# Designing a nanobody against the protease Prp

A leucine on a strand, flanked by a phenylalanine and a glutamate and lying near a helix, marks this site on Prp, a ribosomal processing cysteine protease from Eubacterium. The structures and binding changes described here are computational predictions, not experimental observations.

Target sequence: MTNITFYKTNNSFVGFRVLGHSGYAEEGSDIVCAGISVLTINFINSVDSFTNDKFILNENPDKALIEFKFKSKSSEQSQLLFKSLALGLNDLYEENRDFISLDYKEV

Starting nanobody (VHH): DVQLVESGGGSVQAGGSLRLSCAASGKTSSISIMGWFRQAPGKEREGVAAGIRKSDTTYYADSVKGRFTVSLDNAENTVYLQMNSLKPEDTALYYCAARFRWTLNPLEVRDDYYWGQGTQVTVSS

In silico complex, binder last:
Amino acid sequence: MTNITFYKTNNSFVGFRVLGHSGYAEEGSDIVCAGISVLTINFINSVDSFTNDKFILNENPDKALIEFKFKSKSSEQSQLLFKSLALGLNDLYEENRDFISLDYKEV
Amino acid sequence: DVQLVESGGGSVQAGGSLRLSCAASGKTSSISIMGWFRQAPGKEREGVAAGIRKSDTTYYADSVKGRFTVSLDNAENTVYLQMNSLKPEDTALYYCAARFRWTLNPLEVRDDYYWGQGTQVTVSS
């Protein structure tokens, strides 16, 4: 099961964590993992390409861990990108509830 | 496209230190990842350390954690590798690498990395 957590402060997104393998199918055929990966990679590259916001990543391949956090208050552009990420991951979660957990955490 | 030029390789006794530099030229504003890979004789190229241009995020192979430090100078489009407490097993040809987009597992060898020519590091016992 893949655990997705969005971090929020005062109704603003400040980061996220994706942890664990989905267990949907073997590697190379796991469309749940592929969907999560494409959305998260596109988000990170979009923040990097389209904004000047600074961030840090924590990654552990053995645990299928990706954690993203803004280093300081993010731009409105980053918040829009974050809302887009949340929309896509929420839609994946709704279609794959046996393989994805998704929650929000105030930090 | 991107050109990468390494410098700083050489020979050192075990326990010693070296600092590698790699300057990027060309389409440098598109670079997201810069880092270092190495290849010892008879072995496959392996990731050593990497950083993200717009982040304090760094990646290290387990074998070099605590001994090597990667850093980026975005103004000079340069990545550095500070190598401390060198061991004979660190002997290898060290390659600078750059990629336009971040992706999962940046220390894996990939076809879409740009590569330098390599600089030799030799650590004698």

Residues are numbered sequentially along each chain, without an antibody numbering scheme. The nanobody's CDR2 lies along the target strand that carries that leucine, L57, while CDR3 reaches the helix bearing I41, I44 and N45. Each step mutates the parent, the best binder so far, and is compared with it.

## Step 1: R53M

Problem: Binder R53 in CDR2 makes no lasting contact with the target. What does R53M do?

Solution: Predicted binding is essentially unchanged, and the parent stays. Methionine finds no partner either, which probably explains why losing the charge matters little. Nearby, binder I52 gains contact with target F55, and binder K54 stops packing against target D48.

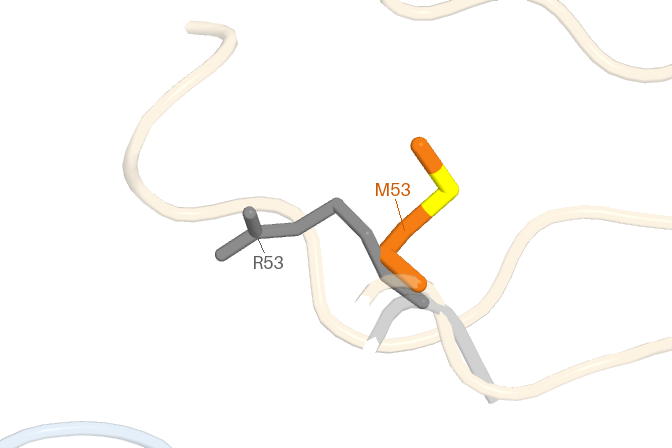
R53M, with no target residue near enough to draw; close-ups show old side chains in gray, new ones in orange and target residues in blue. In every panel, a dashed line is a polar contact in that particular model; a bond that most other predictions lack is treated as absent in the text.

## Step 2: S32T and T57N

Problem: Binder S32 in CDR1 grazes target D48. Binder T57 in CDR2 rests on target L57 and hydrogen-bonds to its backbone. How do S32T and T57N fare?

Solution: Predicted affinity is far lower, and both are dropped. The model cannot place the variant with confidence, so no contacts reveal which mutation is responsible.

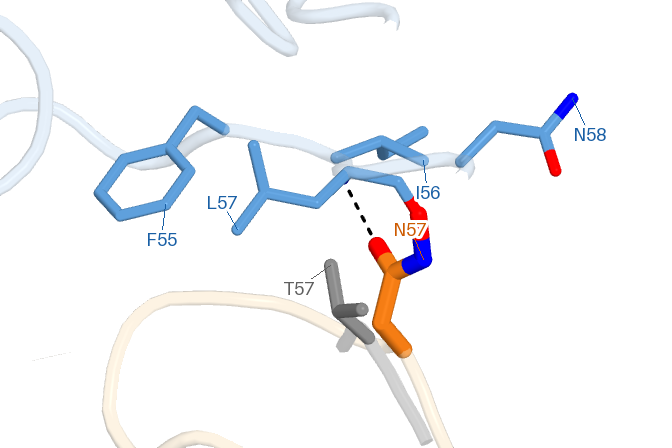
T57N beside target F55, I56, L57 and N58.

## Step 3: D56P, T57I, R101I and P106A

Problem: In CDR2, binder D56 forms a salt bridge with target K71, and T57 bonds to the target strand. In CDR3, R101 lies against target N45, and P106 brushes target E59. What follows from D56P, T57I, R101I and P106A?

Solution: Predicted binding is greatly reduced, with no reliable pose, and the parent remains. Losing both a charge pair and a hydroxyl beside the strand may contribute, but the four effects cannot be separated.

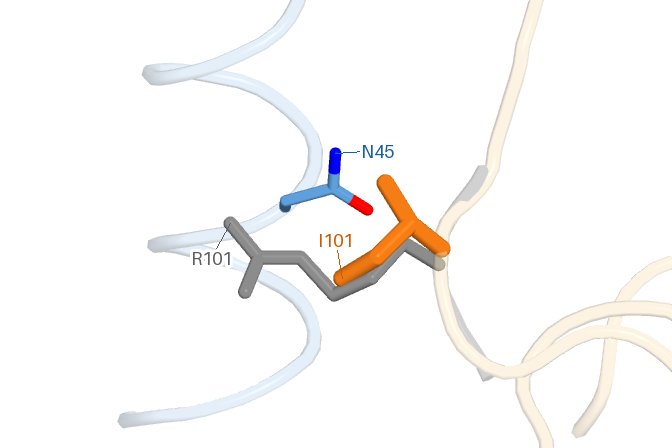
R101I near target N45, overlaid on the parent's pose.

## Step 4: S32K

Problem: Binder S32 only just reaches target D48. What happens when S32K puts a positive charge there?

Solution: This mutation is expected to reduce affinity sharply and is discarded. No dependable pose emerges. Since the variant with threonine here also fares badly, the position may have little room beyond serine.

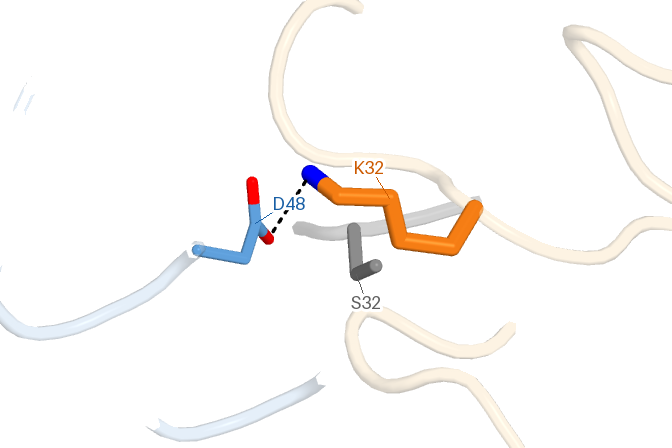
S32K beside target D48.

## Step 5: L104P and N105G

Problem: In CDR3, binder L104 packs against target I41. Binder N105 touches target P61 and bonds through its backbone to target E59. What do L104P and N105G bring?

Solution: Predicted binding is improved, and both carry forward. Proline keeps the I41 contact, glycine only skims E59, and binder W102 gains a hydrogen bond to E59. A rigid residue next to a flexible one may reseat the loop, though neither earns the credit alone.

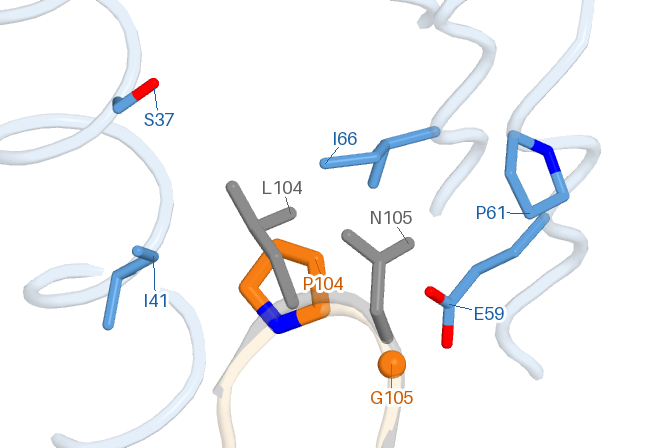
L104P and N105G with target S37, I41, E59, P61 and I66.

## Step 6: I52L

Problem: Binder I52 in CDR2 leans on target L57. What is the effect of moving its side-chain branch with I52L?

Solution: Predicted affinity is about the same, so the parent stays. Leucine meets target F55 instead, apparently trading one hydrophobic contact for another.

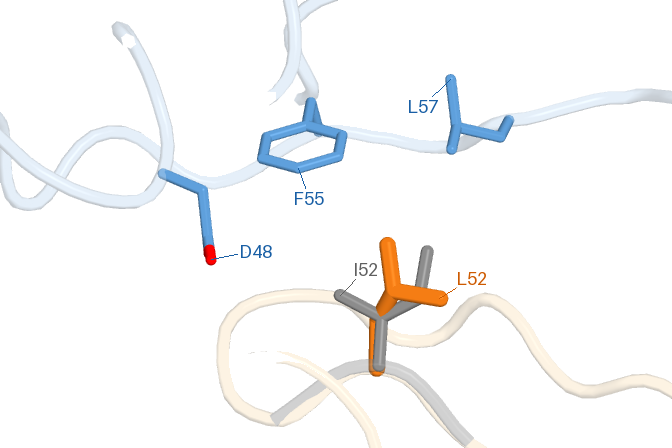
I52L near target D48, F55 and L57.

## Step 7: D56Y and R101Y

Problem: Binder D56 touches target I56 and K71, forming a salt bridge with the lysine, while binder R101 rests on target N45. How do two aromatic rings, D56Y and R101Y, compare?

Solution: The variant is inferior by the score and is set aside. Binder Y56 packs against K71 and gains a backbone bond to target F55, while Y101 reaches target I41 as well as N45. These gains may not repay the losses: the salt bridge, binder I52's contact with target L57, and W102's contacts with target E59 and I66.

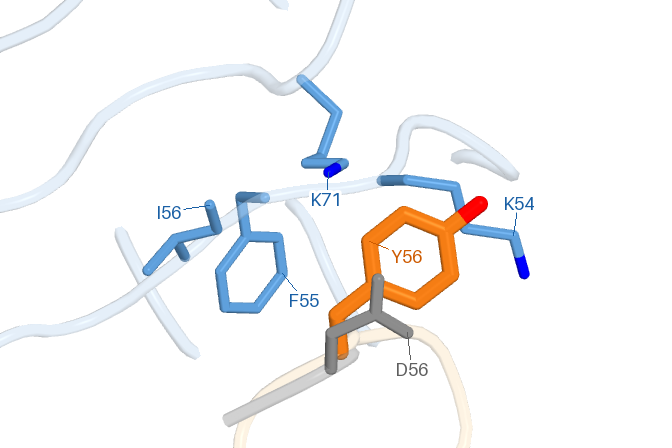
D56Y with target K54, F55, I56 and K71.

## Step 8: S55M and T57F

Problem: Binder S55 and T57 pack against target F55 and L57, respectively, and hydrogen-bond to their backbones. What comes of S55M and T57F?

Solution: Predicted affinity falls steeply, no trustworthy pose is found, and neither is kept. Nonpolar side chains cannot replace the hydroxyls as partners for the strand's backbone, which is a plausible cause.

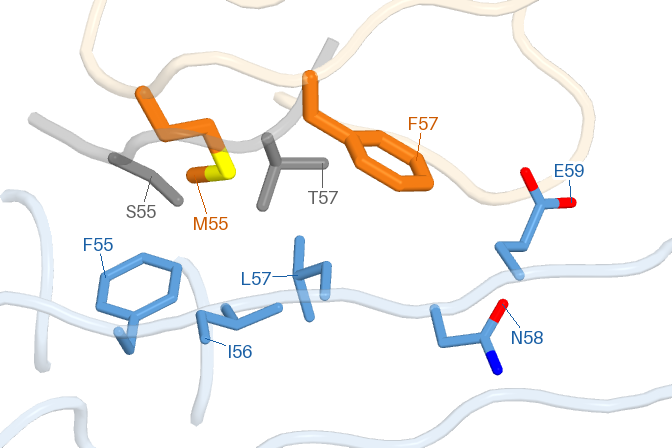
S55M and T57F along the target strand from F55 to E59.

## Step 9: R53M and G105I

Problem: Binder R53 has no steady partner, and binder G105 scarcely meets target E59. What is the result of R53M with G105I?

Solution: The pair is expected to enhance affinity and enters the parent. Binder I105 restores the backbone bond to E59 and packs against target P61, although W102 loses its contacts with target E59 and I66. M53 still touches nothing and made little difference in step 1, so isoleucine is the likelier contributor.

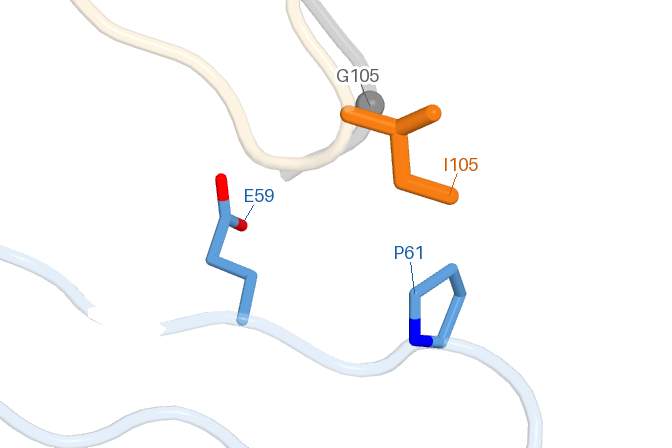
G105I beside target E59 and P61.

## Step 10: I52L

Problem: In the current parent, binder I52 sits against target F55. What does I52L do in this setting?

Solution: Predicted affinity is higher, and L52 is kept. Leucine touches the same F55, so the contacts do not explain the gain. The contrast with step 6 suggests that its effect depends on the surrounding sequence.

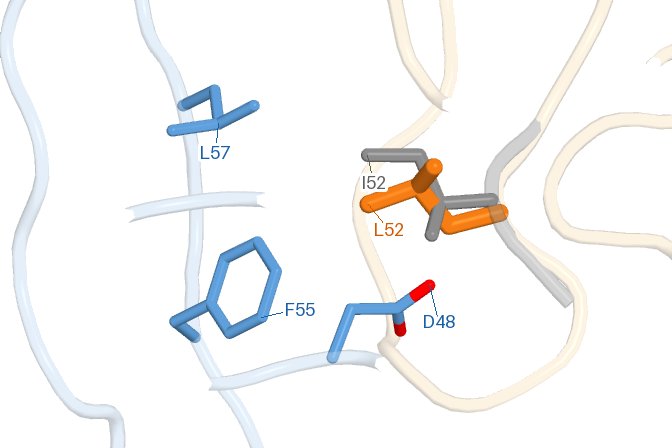
I52L with target D48, F55 and L57.

## Step 11: T57L, R101N, W102N and P104R

Problem: Binder T57 bonds to the backbones of target F55 and L57. Binder R101 touches target N45, P104 touches target I41, and W102 covers target I41, I44 and L57 while its backbone bonds to N45. How do T57L, R101N, W102N and P104R fare?

Solution: Predicted binding is severely reduced, leaving no credible pose, and the parent stands. Polar groups replacing the cover on a hydrophobic patch are one possible cause, and the lost hydroxyl at binder position 57 is another.

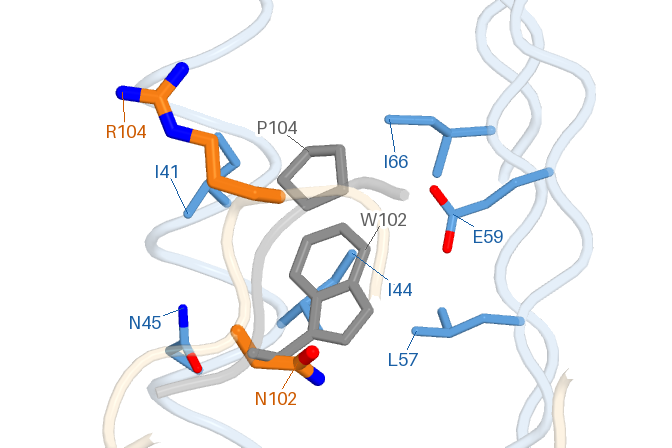
W102N and P104R overlaid on the parent's pose, with target I41, I44, N45, L57, E59 and I66.

## Step 12: Y59L and R101K

Problem: Binder Y59 in CDR2 packs against target E59 and hydrogen-bonds to it, while R101 touches target N45. What do Y59L and R101K change?

Solution: By the score this variant is far inferior, and it is dropped without a convincing pose. Leucine cannot supply tyrosine's hydrogen bond, though the lysine may also play a part.

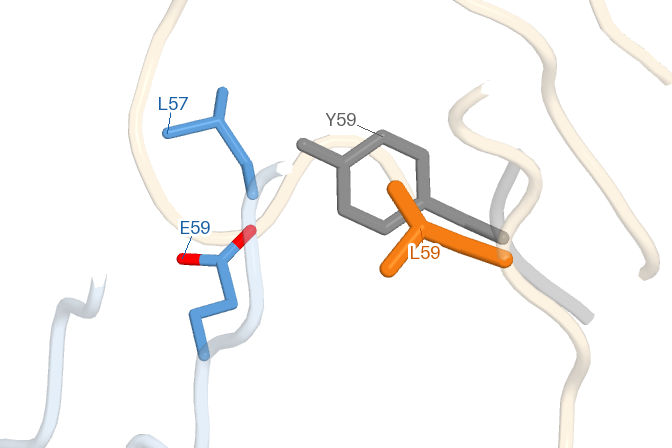
Y59L beside target L57 and E59.

## Step 13: K54R, S55Q, T57N and I105Q

Problem: Binder K54 bonds to the backbones of target D48 and T51, and through its own backbone to target K54. Binder S55 and T57 bond to the target strand, and I105 contacts target E59 and P61. What follows from K54R, S55Q, T57N and I105Q?

Solution: Predicted binding is improved, and all four carry forward. Binder R54 gives up T51 but forms a salt bridge with D48. Binder Q55 bonds to D48 and the backbones of target D53 and F55, and packs against target K54 and F55. Binder N57 keeps the bond to target L57, while Q105 retains only P61.

The richer polar network probably outweighs the losses, which include binder S32's bond to D48 and L52's contact with F55, but no mutation is tested alone. Asparagine's acceptance here also makes S32T the likelier cause in step 2.

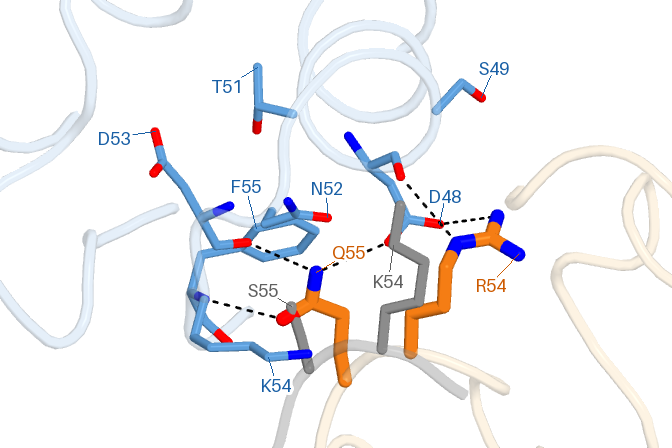
K54R and S55Q among target D48, T51, D53, K54 and F55.

## Step 14: Q55L and W102K

Problem: Binder Q55 bonds to target D48, D53 and F55, and binder W102 covers target I41, I44 and L57. What is the effect of Q55L and W102K?

Solution: Predicted affinity is much lower, the pose is unresolved, and the parent is retained. Either could be responsible, since leucine removes side-chain hydrogen bonds and lysine brings charge to a nonpolar surface.

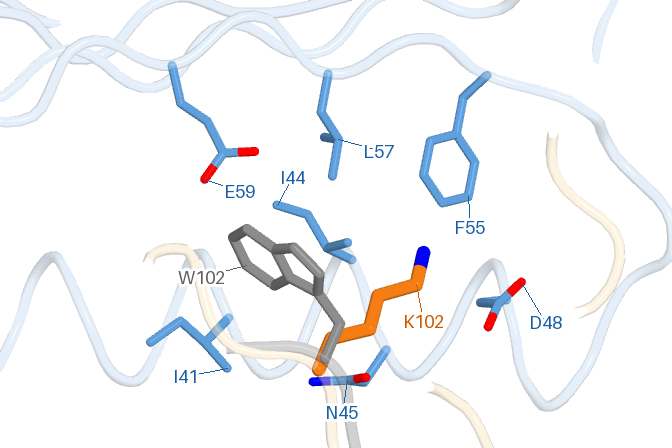
W102K overlaid on the parent's pose, near target I41, I44, N45 and L57.

## Step 15: P104G

Problem: Binder P104 nestles against target I41 and I66. What does P104G do?

Solution: It is expected to reduce affinity, so proline stays. Glycine loses both isoleucine contacts and merely brushes target E59. The lost hydrophobic packing is the likely cost, perhaps along with a looser loop.

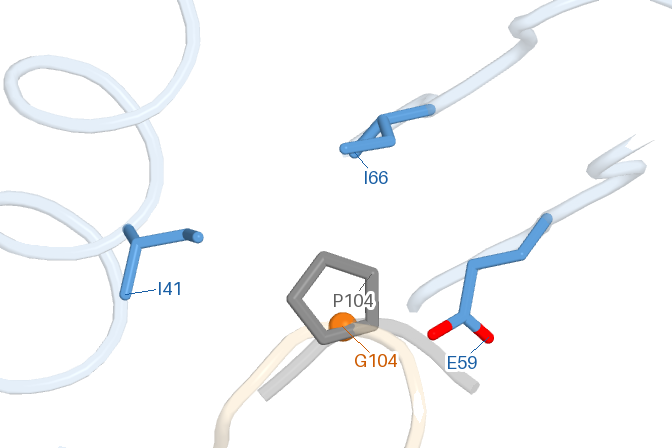
P104G with target I41, E59 and I66.

## Step 16: W102F and Q105G

Problem: Binder W102 spans target I41, I44 and L57, and binder Q105 rests on target P61. How do W102F and Q105G compare?

Solution: Predicted binding is reduced, and neither is adopted. Phenylalanine keeps I44, L57 and the backbone bond to target N45, and touches target E59, but misses I41. Glycine gives up P61. Either gap in packing could account for the decline.

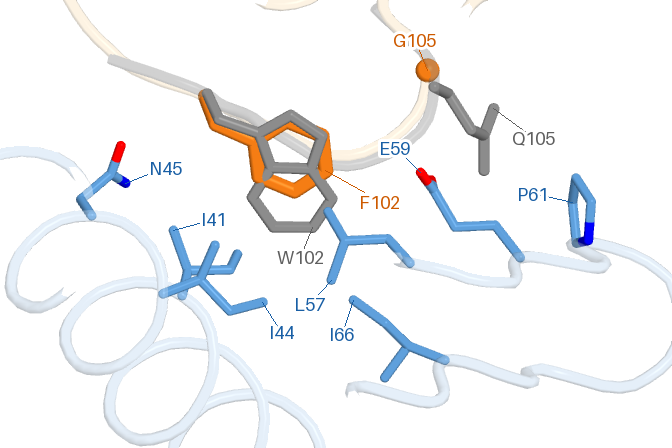
W102F and Q105G with target I41, I44, N45, L57, E59, P61 and I66.

## The resulting design

The step 13 design is the best overall, with a confidently modelled interface and far better predicted binding than the start. It carries I52L, R53M, K54R, S55Q, T57N, L104P and N105Q.

Final sequence: DVQLVESGGGSVQAGGSLRLSCAASGKTSSISIMGWFRQAPGKEREGVAAGLMRQDNTYYADSVKGRFTVSLDNAENTVYLQMNSLKPEDTALYYCAARFRWTPQPLEVRDDYYWGQGTQVTVSS

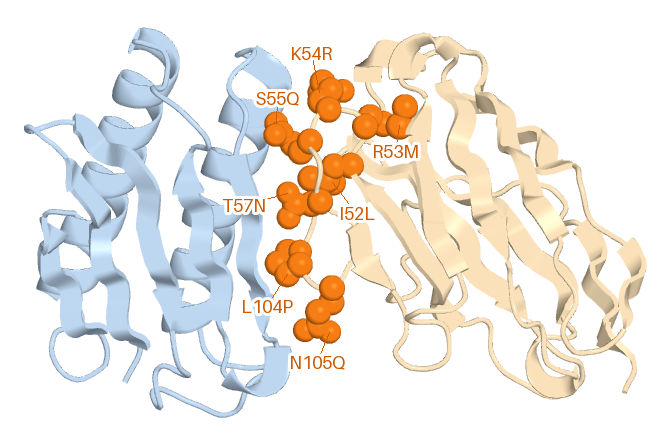
The final complex, with the target pale blue, the binder pale orange and side chains that differ from the start as orange spheres.

## What this target wants

The predictions favor hydrophobic cover from CDR3: tryptophan at binder position 102 over target I41, I44 and L57, and proline at 104 against target I41 and I66. At 105, a side chain that reaches target P61, such as isoleucine or glutamine, appears useful. Binder R101 rests on target N45 and is replaced only in variants that rank lower.

In CDR2 they favor polar partners. Binder R54 and Q55 engage target D48, while Q55 and threonine or asparagine at 57 bond to the strand's backbone. Binder D56 pairs with target K71, and binder Y59 with target E59.

They disfavor lysine at binder position 32, possibly any enlargement there, and glycine at 104. Nonpolar residues at 55 or 57, loss of D56 or Y59, and smaller or polar replacements for W102 also look best avoided, although that evidence comes only from combined mutations.